The target is an archaeal Roadblock/LAMTOR2 domain-containing protein, possibly a single domain of it.

Target sequence: MNDQAVQMLEKILDINENIYGVALIDGKGKVLAQTGNWDIRKDAPGVLATWNANQGSVSILGIRYIVVENIPERLIATNPTGKGHVIALTAGPAKLVVYINPAIGPTQVLNDVYMSALRLAKVL

Starting minibinder: QLSPEELADLKELSLKALDLLAEKYGLSDDKYDSFRRIIEDALGEGSEAAINRFMDKWDALVAASQ

Backbone model:
């Protein structure tokens, strides 16, 4: 676990108030770092499986999200009962996964998440 | 219950994903139109039960398209 990576994840929460939780996972689904308020270690393998196999939904911490966009660069999923959204992005050799305020459209934070993924990729 | 804005955002995202799925797997016009109606009906009702049924149908569509 990289202290620089953990500090960068905590800064992501500060950059955008609509980002409620952040995790960084490797290509096998192992959580490399995460913010303390969002522990997805049990569900992270399922995020990768859904993304790689183009499955229709993923469950994280008991919340079911339908996948509404899946390309190699990003996964966007949403819980249509108002429990939030998830975006996953490639960050170099890792994947950045973020939990988003249900009160906004998930694409409203996409630029901030992309910039964060680019910064992380430079140090991984 | 979802706000009108949340429902509109979800509908837009879901229909865009359906368009991509239809292109990727060559869905027939009949199947596309049927599923588009399922999305619009479920999101128009907006109840948790209708949304859960929509999510199940979405999973089935994606599984059947692979």
């Amino acid at each position: 676990m990289n202290d620089q990576a953990v500090q960068m994840l905590e800064k992501i929460l500060d950059i955008n108030e609509n980002i409620y939780g952040v995790a960084l996972i490797d290509g096998k689904g192992k959580v490399l770092a995460q913010t303390g308020n969002w522990d997805i270690r049990k569900d992270a393998p399922g995020v990768l499986a859904t993304w790689n196999a183009n499955q229709g939904s993923v469950s994280i911490l008991g919340i079911r999200y339908i996948v509404v966009e899946n390309i190699p660069e990003r996964l966007i999923a949403t819980n249509p009962t108002g429990k939030g959204h998830v975006i996953a992005l490639t960050a170099g050799p890792a994947k950045l996964v973020v939990y988003i305020n249900p009160a906004i459209g998930p694409t409203q934070v996409l630029n901030d998440v992309y910039m964060s993924a680019l910064r992380l990729a430079k140090v991984l | 219950q979802l706000s009108p804005e949340e429902l509109a955002d979800l509908k837009e995202l879901s229909l865009k994903a359906l368009d991509l799925l239809a292109e990727k797997y060559g869905l027939s016009d009949d199947k596309y139109d049927s599923f588009r109606r399922i999305i619009e009906d479920a999101l128009g009702e907006g109840s948790e039960a209708a949304i859960n049924r929509f999510m199940d149908k979405w999973d089935a569509l994606v599984a059947a398209s692979q």

The structures and outcomes here are all model predictions, untested by experiment.

## Round 1

Were the binder to carry Leu2Val + Tyr25Arg, how would it fare against the parent sequence, the best design so far?

Result: Likely far better, and this becomes the parent. The starting binder has no reliable docking position, but now Arg25, in its first helix, hydrogen-bonds to the backbone of target Ala53 and Asn54. Loop residue Val2 grazes target Thr81 and Gly82. Arginine suits exposed backbone carbonyls, though this round cannot separate the two replacements.

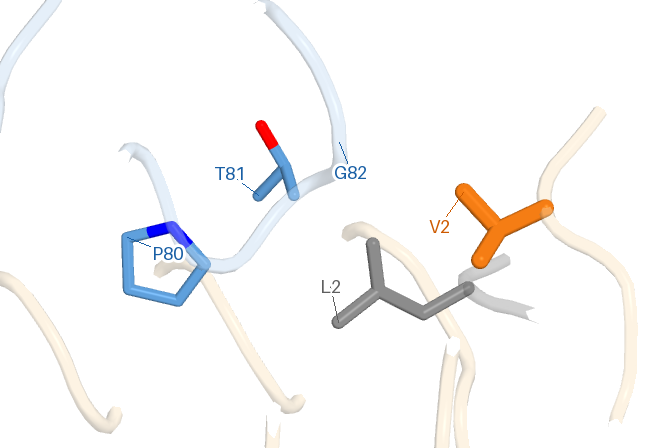
Leu2Val near target Pro80, Thr81 and Gly82, with the old side chain gray, the new one orange and target residues blue. Dashes in these pictures mark polar contacts in a single prediction; the description keeps to bonds found in a majority of the models.

## Round 2

Should we worry that Leu20Ala + Leu21Lys might wreck binding?

Result: Yes, binding is predicted to worsen greatly. In the parent's first helix, Leu20 rests on target strand residues Val67 and Glu69, and Leu21 brushes target Gly56. The variant has no dependable pose. Lost nonpolar surface or the added charge could be responsible.

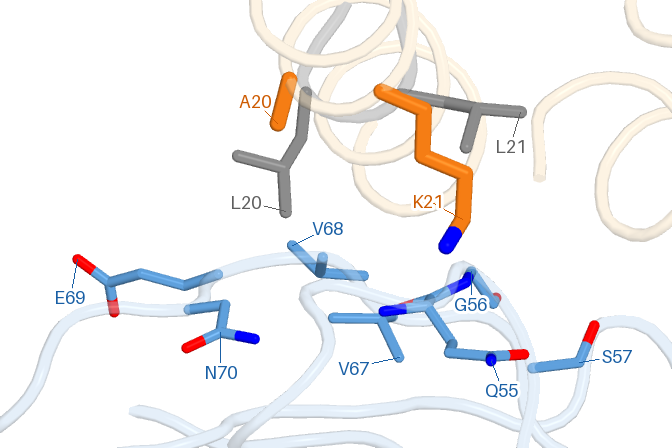
Leu20Ala + Leu21Lys overlaid on the parent's pose, near target Gly56, Val67 and Glu69.

## Round 3

How would you characterise the outcome of Leu20Arg + Asn52Glu?

Result: Severely impaired binding is predicted. Arg20 forms a salt bridge with target Glu69 but gives up leucine's contact with Val67. In the third helix, Asn52 lightly touches target Arg64 and Thr81, whereas Glu52 finds no lasting partner. Binder Leu13, Lys16 and Ala17 lose packing, while Glu6, Phe54 and Met55 gain contacts. The new charge pair apparently cannot offset the rearrangement.

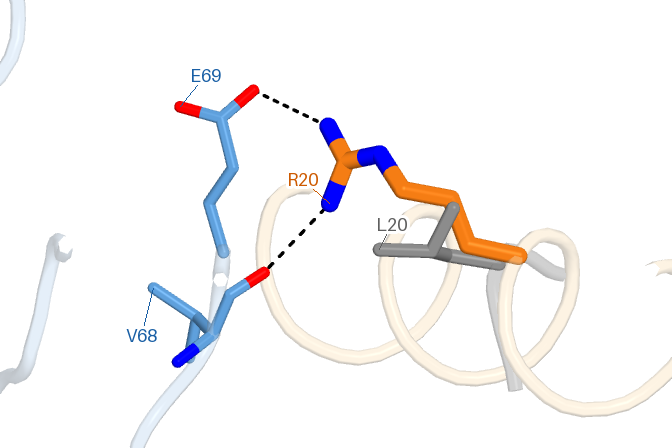
Leu20Arg near target Val68 and Glu69, with the parent overlaid on the new pose.

## Round 4

Does the Val2Leu variant gain or lose affinity?

Result: It gains a great deal of predicted affinity and becomes the parent. Where valine only skims target Thr81 and Gly82, the longer leucine packs against Thr81, and binder Gln66 gains a hydrogen bond to target Gln55. With the original leucine restored, Tyr25Arg is the only difference from the start, so it earns the credit for round 1.

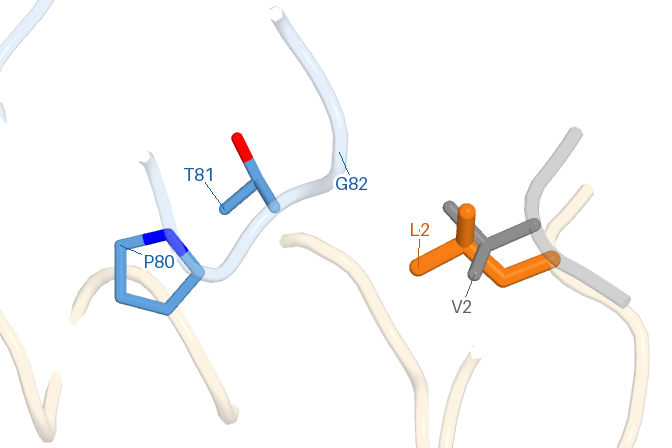
Val2Leu near target Pro80, Thr81 and Gly82.

## Round 5

With Leu2Ser + Glu6Tyr, how would the binder compare with its parent?

Result: Likely far worse. In the parent, Leu2 lies against target Thr81, and Glu6 in the first helix just reaches target Ala103. The variant cannot be placed with confidence. Serine offers little nonpolar surface and tyrosine adds bulk, and either could matter.

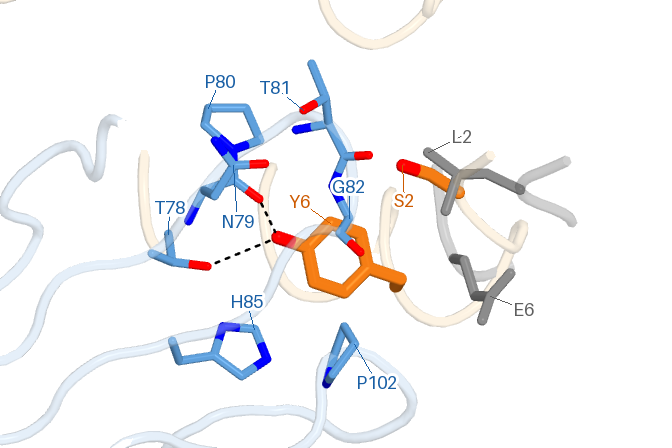
Leu2Ser + Glu6Tyr near target Thr81, Gly82 and Pro102.

## Round 6

Is there reason to fear that Leu2Ile harms binding?

Result: Yes, predicted binding falls sharply. Isoleucine still packs on target Thr81, although binder Gln66 loses its hydrogen bond to target Gln55. The contacts hardly explain so large a drop. Valine and isoleucine both branch close to the backbone, so leucine's shape may suit this loop better.

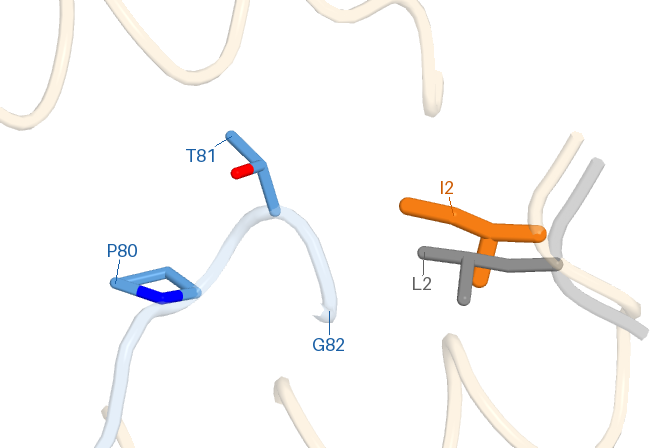
Leu2Ile near target Pro80, Thr81 and Gly82.

## Round 7

What is the binding outcome of Leu20Gln?

Result: Greatly impaired binding, by prediction. Leucine's packing on target Val67 and Glu69 gives way to an uncertain pose. Glutamine is similar in size but polar, which suggests that this patch of strand needs a nonpolar partner.

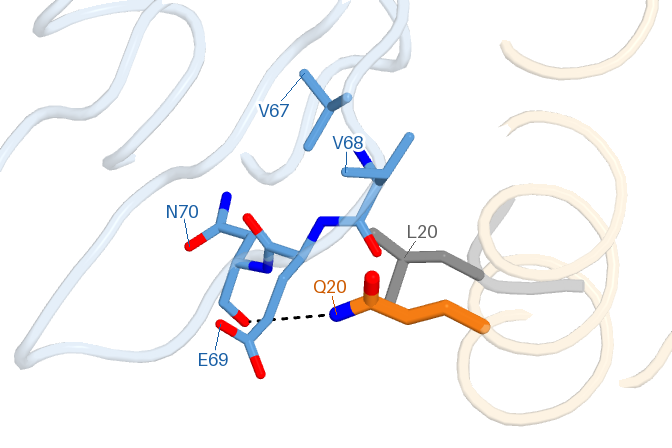
Leu20Gln near target Val67, Val68 and Glu69.

## Round 8

Does Ile51Leu raise or lower affinity?

Result: It lowers predicted affinity, though more moderately than the earlier losses. Both residues pack from the third helix onto target loop residues Pro80 and Thr81. However, binder Leu13, Lys16 and Ala17 lose their contacts with target Thr78, Val68 and Ile66, while binder Phe54 and Met55 gain contacts with target Ile66 and Arg64. The altered branching seems to shift the binder at its first helix's expense.

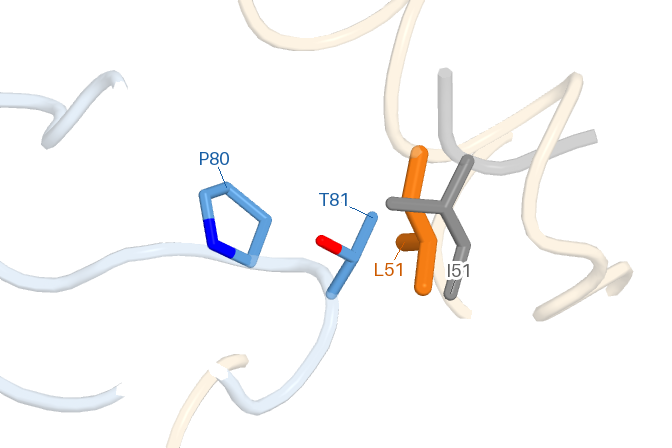
Ile51Leu near target Pro80 and Thr81.

## Round 9

Were the binder to carry Lys24Arg, how would it fare?

Result: Likely far worse than the parent. Lys24, in the first helix, packs on target Asn54. Arginine keeps that contact and adds hydrogen bonds to target Asn54 and the Asn70 backbone, while binder Gln66 loses its bond to target Gln55. The contacts leave the decline unexplained, but show that new hydrogen bonds guarantee nothing.

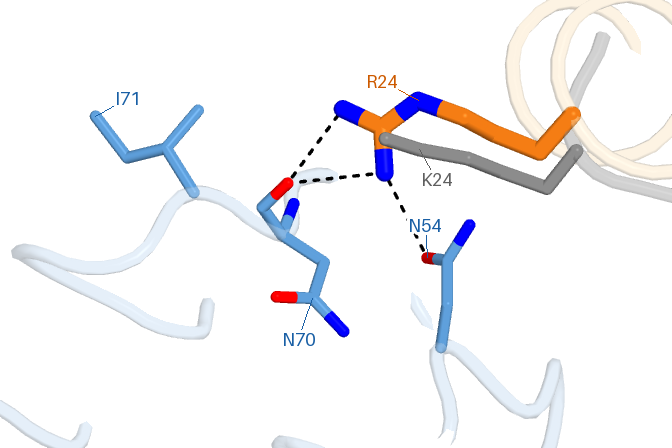
Lys24Arg near target Asn54, Asn70 and Ile71.

## Round 10

Should we be concerned about Glu6Tyr on its own?

Result: Yes, binding is predicted to be much weaker. Glutamate only grazes target Ala103, whereas tyrosine packs on target Gly82 and Pro102 and hydrogen-bonds to the Pro102 backbone. Meanwhile binder Lys16 leaves target Val68, and binder Gln66 loses its bond to target Gln55. The ring may nudge the binder out of position. A pose survives here, suggesting that Leu2Ser contributes to its loss in round 5.

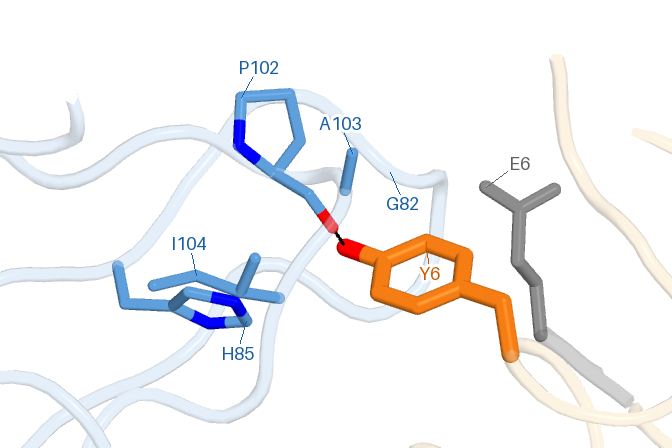
Glu6Tyr near target Gly82, Pro102 and Ala103.

## Round 11

How is the outcome of Trp58Leu best described?

Result: Heavily impaired binding is expected. From the third helix, Trp58 covers target Gly56 and Ile66 and hydrogen-bonds to the Gly56 backbone. With leucine, no convincing pose emerges. Glycine leaves room for a broad ring, and leucine supplies neither that surface nor the ring's hydrogen-bond donor.

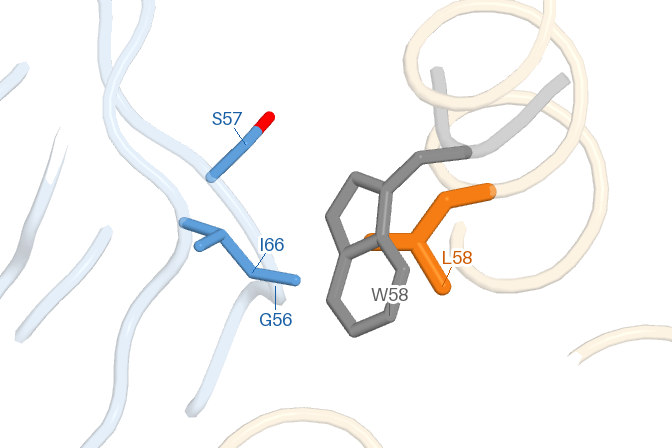
Trp58Leu near target Gly56, Ser57 and Ile66.

## Round 12

Does the binder gain or lose affinity with Ala17Gln?

Result: It loses much of its predicted affinity. Ala17, in the first helix, nestles against target Ile66 and Val68, and the variant has no reliable pose. Glutamine is probably too large for this close, nonpolar contact.

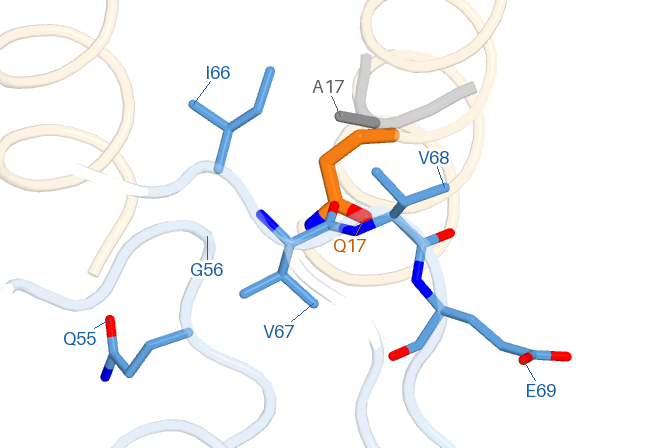
Ala17Gln overlaid on the parent's pose, near target Ile66 and Val68.

## Round 13

How would a binder carrying Arg25Phe measure up to the parent?

Result: Likely far worse. Arginine's hydrogen bond to the target Ala53 backbone disappears, and phenylalanine merely brushes target Asn54. Binder Lys16, Ala17 and Leu20 lose packing on the target strand, while binder Phe54, Met55 and Trp58 gain contacts there. Arginine appears to hold the first helix in place as an aromatic ring cannot.

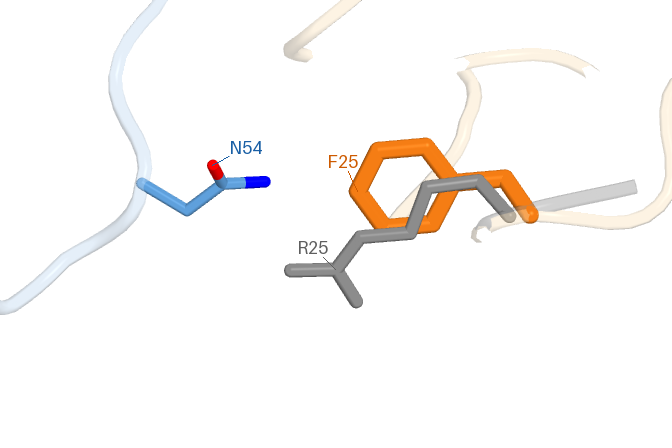
Arg25Phe near target Asn54, with the parent overlaid on the new pose.

## Round 14

Might Ala17Leu + Leu20Ile spoil binding?

Result: Yes, a large predicted loss follows. The parent's Ala17 and Leu20 together cover target Ile66 through Glu69, but the variant docks without confidence. Both new residues are nonpolar, so size or shape is the likely cause. Crowding at position 17 would agree with round 12, although neither replacement is tested alone.

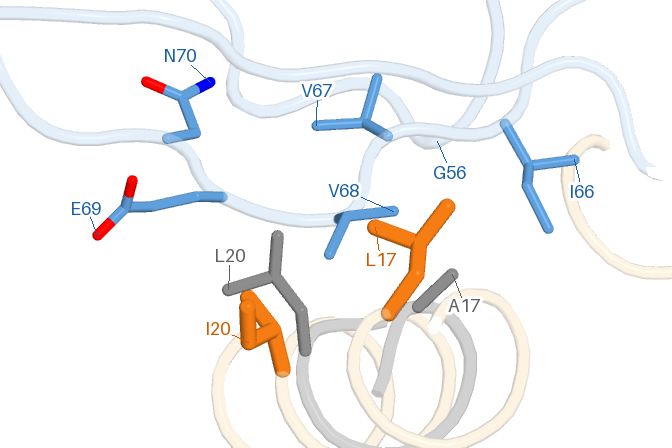
Ala17Leu + Leu20Ile overlaid on the parent's pose, near target Ile66, Val67, Val68 and Glu69.

## Round 15

What does Arg25Met do to binding?

Result: It is predicted to impair binding greatly, leaving no trustworthy pose. Methionine is long and flexible, but cannot donate arginine's hydrogen bond to the target Ala53 backbone. Since tyrosine and phenylalanine also do poorly here, the charged, hydrogen-bonding tip seems to be what counts.

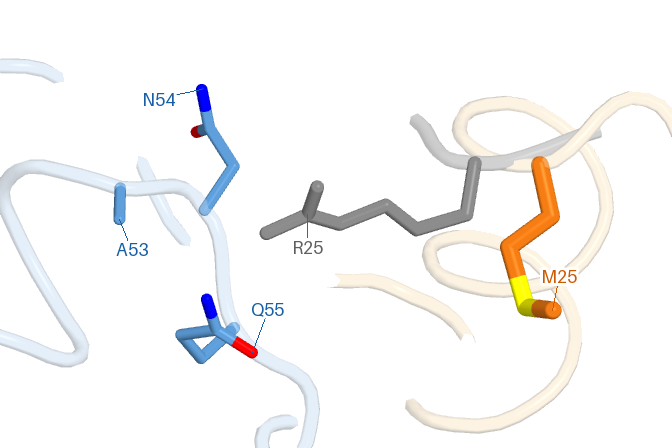
Arg25Met overlaid on the parent's pose, near target Ala53, Asn54 and Gln55.

## Round 16

Is affinity gained or lost with Val62Tyr?

Result: Predicted affinity drops steeply. Val62, in the third helix, packs on target Gly56, and tyrosine extends this to target Asn54 and Gln55. Binder Leu2, Phe54 and Met55 gain contacts, but Leu13, Lys16 and Ala17 lose theirs, as in round 8. The larger side chain may tilt the first helix away from the target's strands.

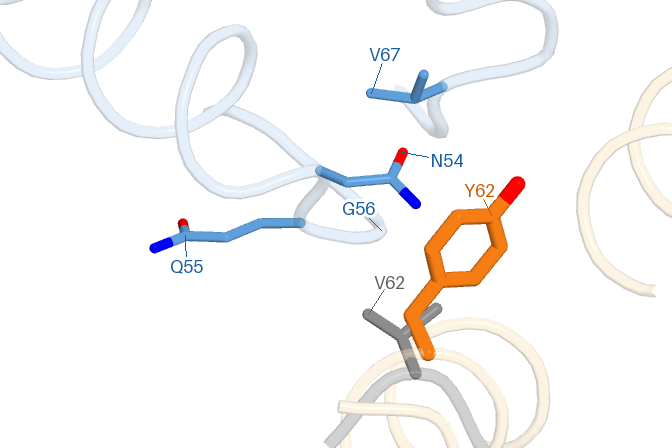
Val62Tyr near target Asn54, Gln55 and Gly56, with the parent overlaid on the new pose.

## Round 17

Were Lys24Asn introduced, how would the binder fare?

Result: Likely far worse than the parent. Lysine lies against target Asn54, whereas the asparagine variant has no well-defined pose. Asparagine may be too short, but arginine keeps both reach and charge and also does poorly, so the preference seems specific to lysine.

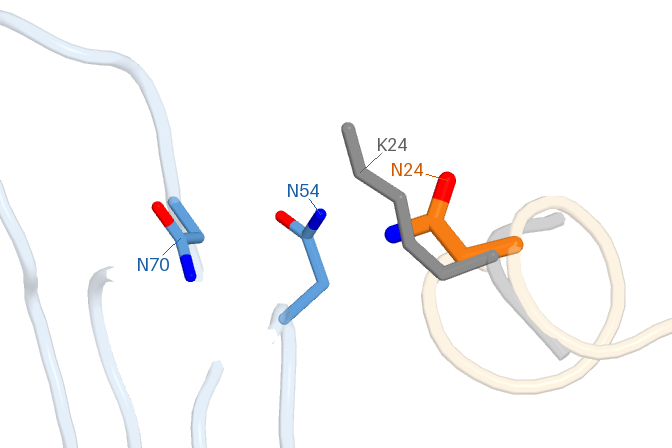
Lys24Asn overlaid on the parent's pose, near target Asn54 and Asn70.

## Round 18

Should we worry that Leu21Phe might damage binding?

Result: No, it is predicted to enhance binding, and it is carried forward. Leucine grazes target Gly56, while phenylalanine lightly touches both Gln55 and Gly56. Binder Ser65 takes over from binder Gln66 in hydrogen-bonding to target Gln55, and binder Lys16 leaves target Val68. The ring may fill space beside this loop, though such light contacts only partly explain the gain.

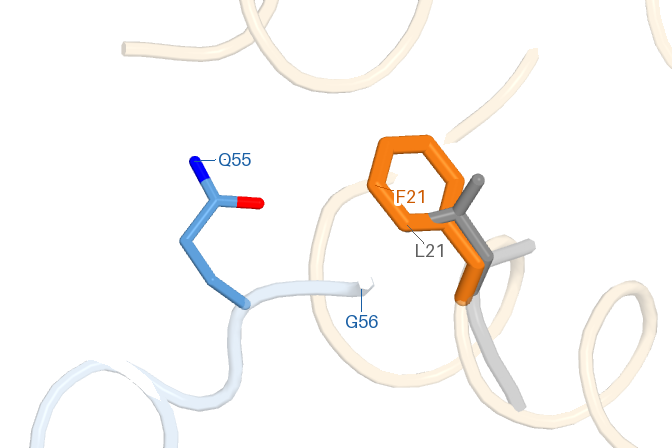
Leu21Phe near target Gln55 and Gly56.

## What the target wants

The best design carries Leu21Phe + Tyr25Arg. It has a confidently modelled interface and far better predicted binding than the start.

Final sequence: QLSPEELADLKELSLKALDLFAEKRGLSDDKYDSFRRIIEDALGEGSEAAINRFMDKWDALVAASQ

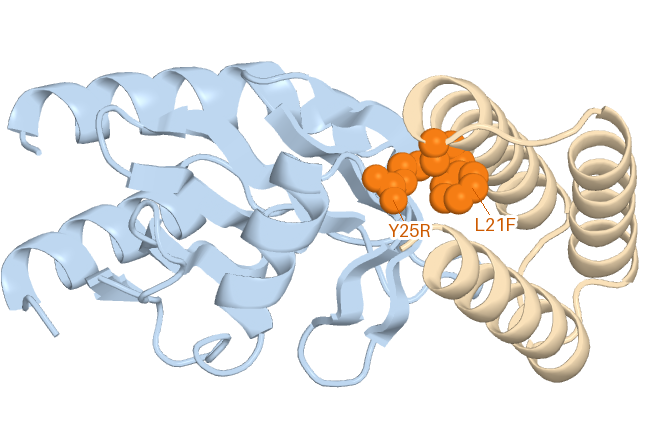
The final complex, with the target pale blue, the binder pale orange and side chains that differ from the start as orange spheres.

The predictions favor a close nonpolar fit along the target's strands. The binder's first helix provides it with Leu13 on Val68 and Thr78, a small Ala17 on Ile66 and Val68, and Leu20 across Val67 to Glu69.

Around target Ala53 to Ser57, they favor binder Arg25 for its backbone hydrogen bond, lysine at 24, phenylalanine at 21, the broad hydrogen-bonding ring of Trp58 and a compact Val62.

Target Pro80 and Thr81 take nonpolar partners, preferably leucine at binder position 2 and isoleucine at 51, supported by binder Leu10, Phe54 and Met55. In the final model, binder Asp56 and Asp59 also form salt bridges with target Arg64, and binder Glu48 with target Lys83, though these supporting and acidic residues are never varied.

The predictions argue against bulk at binder positions 6, 17 and 62, a polar residue at 20, and the loss of Arg25 or Trp58. Even similar side chains substitute poorly at 2, 24 and 51, and added contacts tend not to pay when the first helix loses its hold on the target's strands.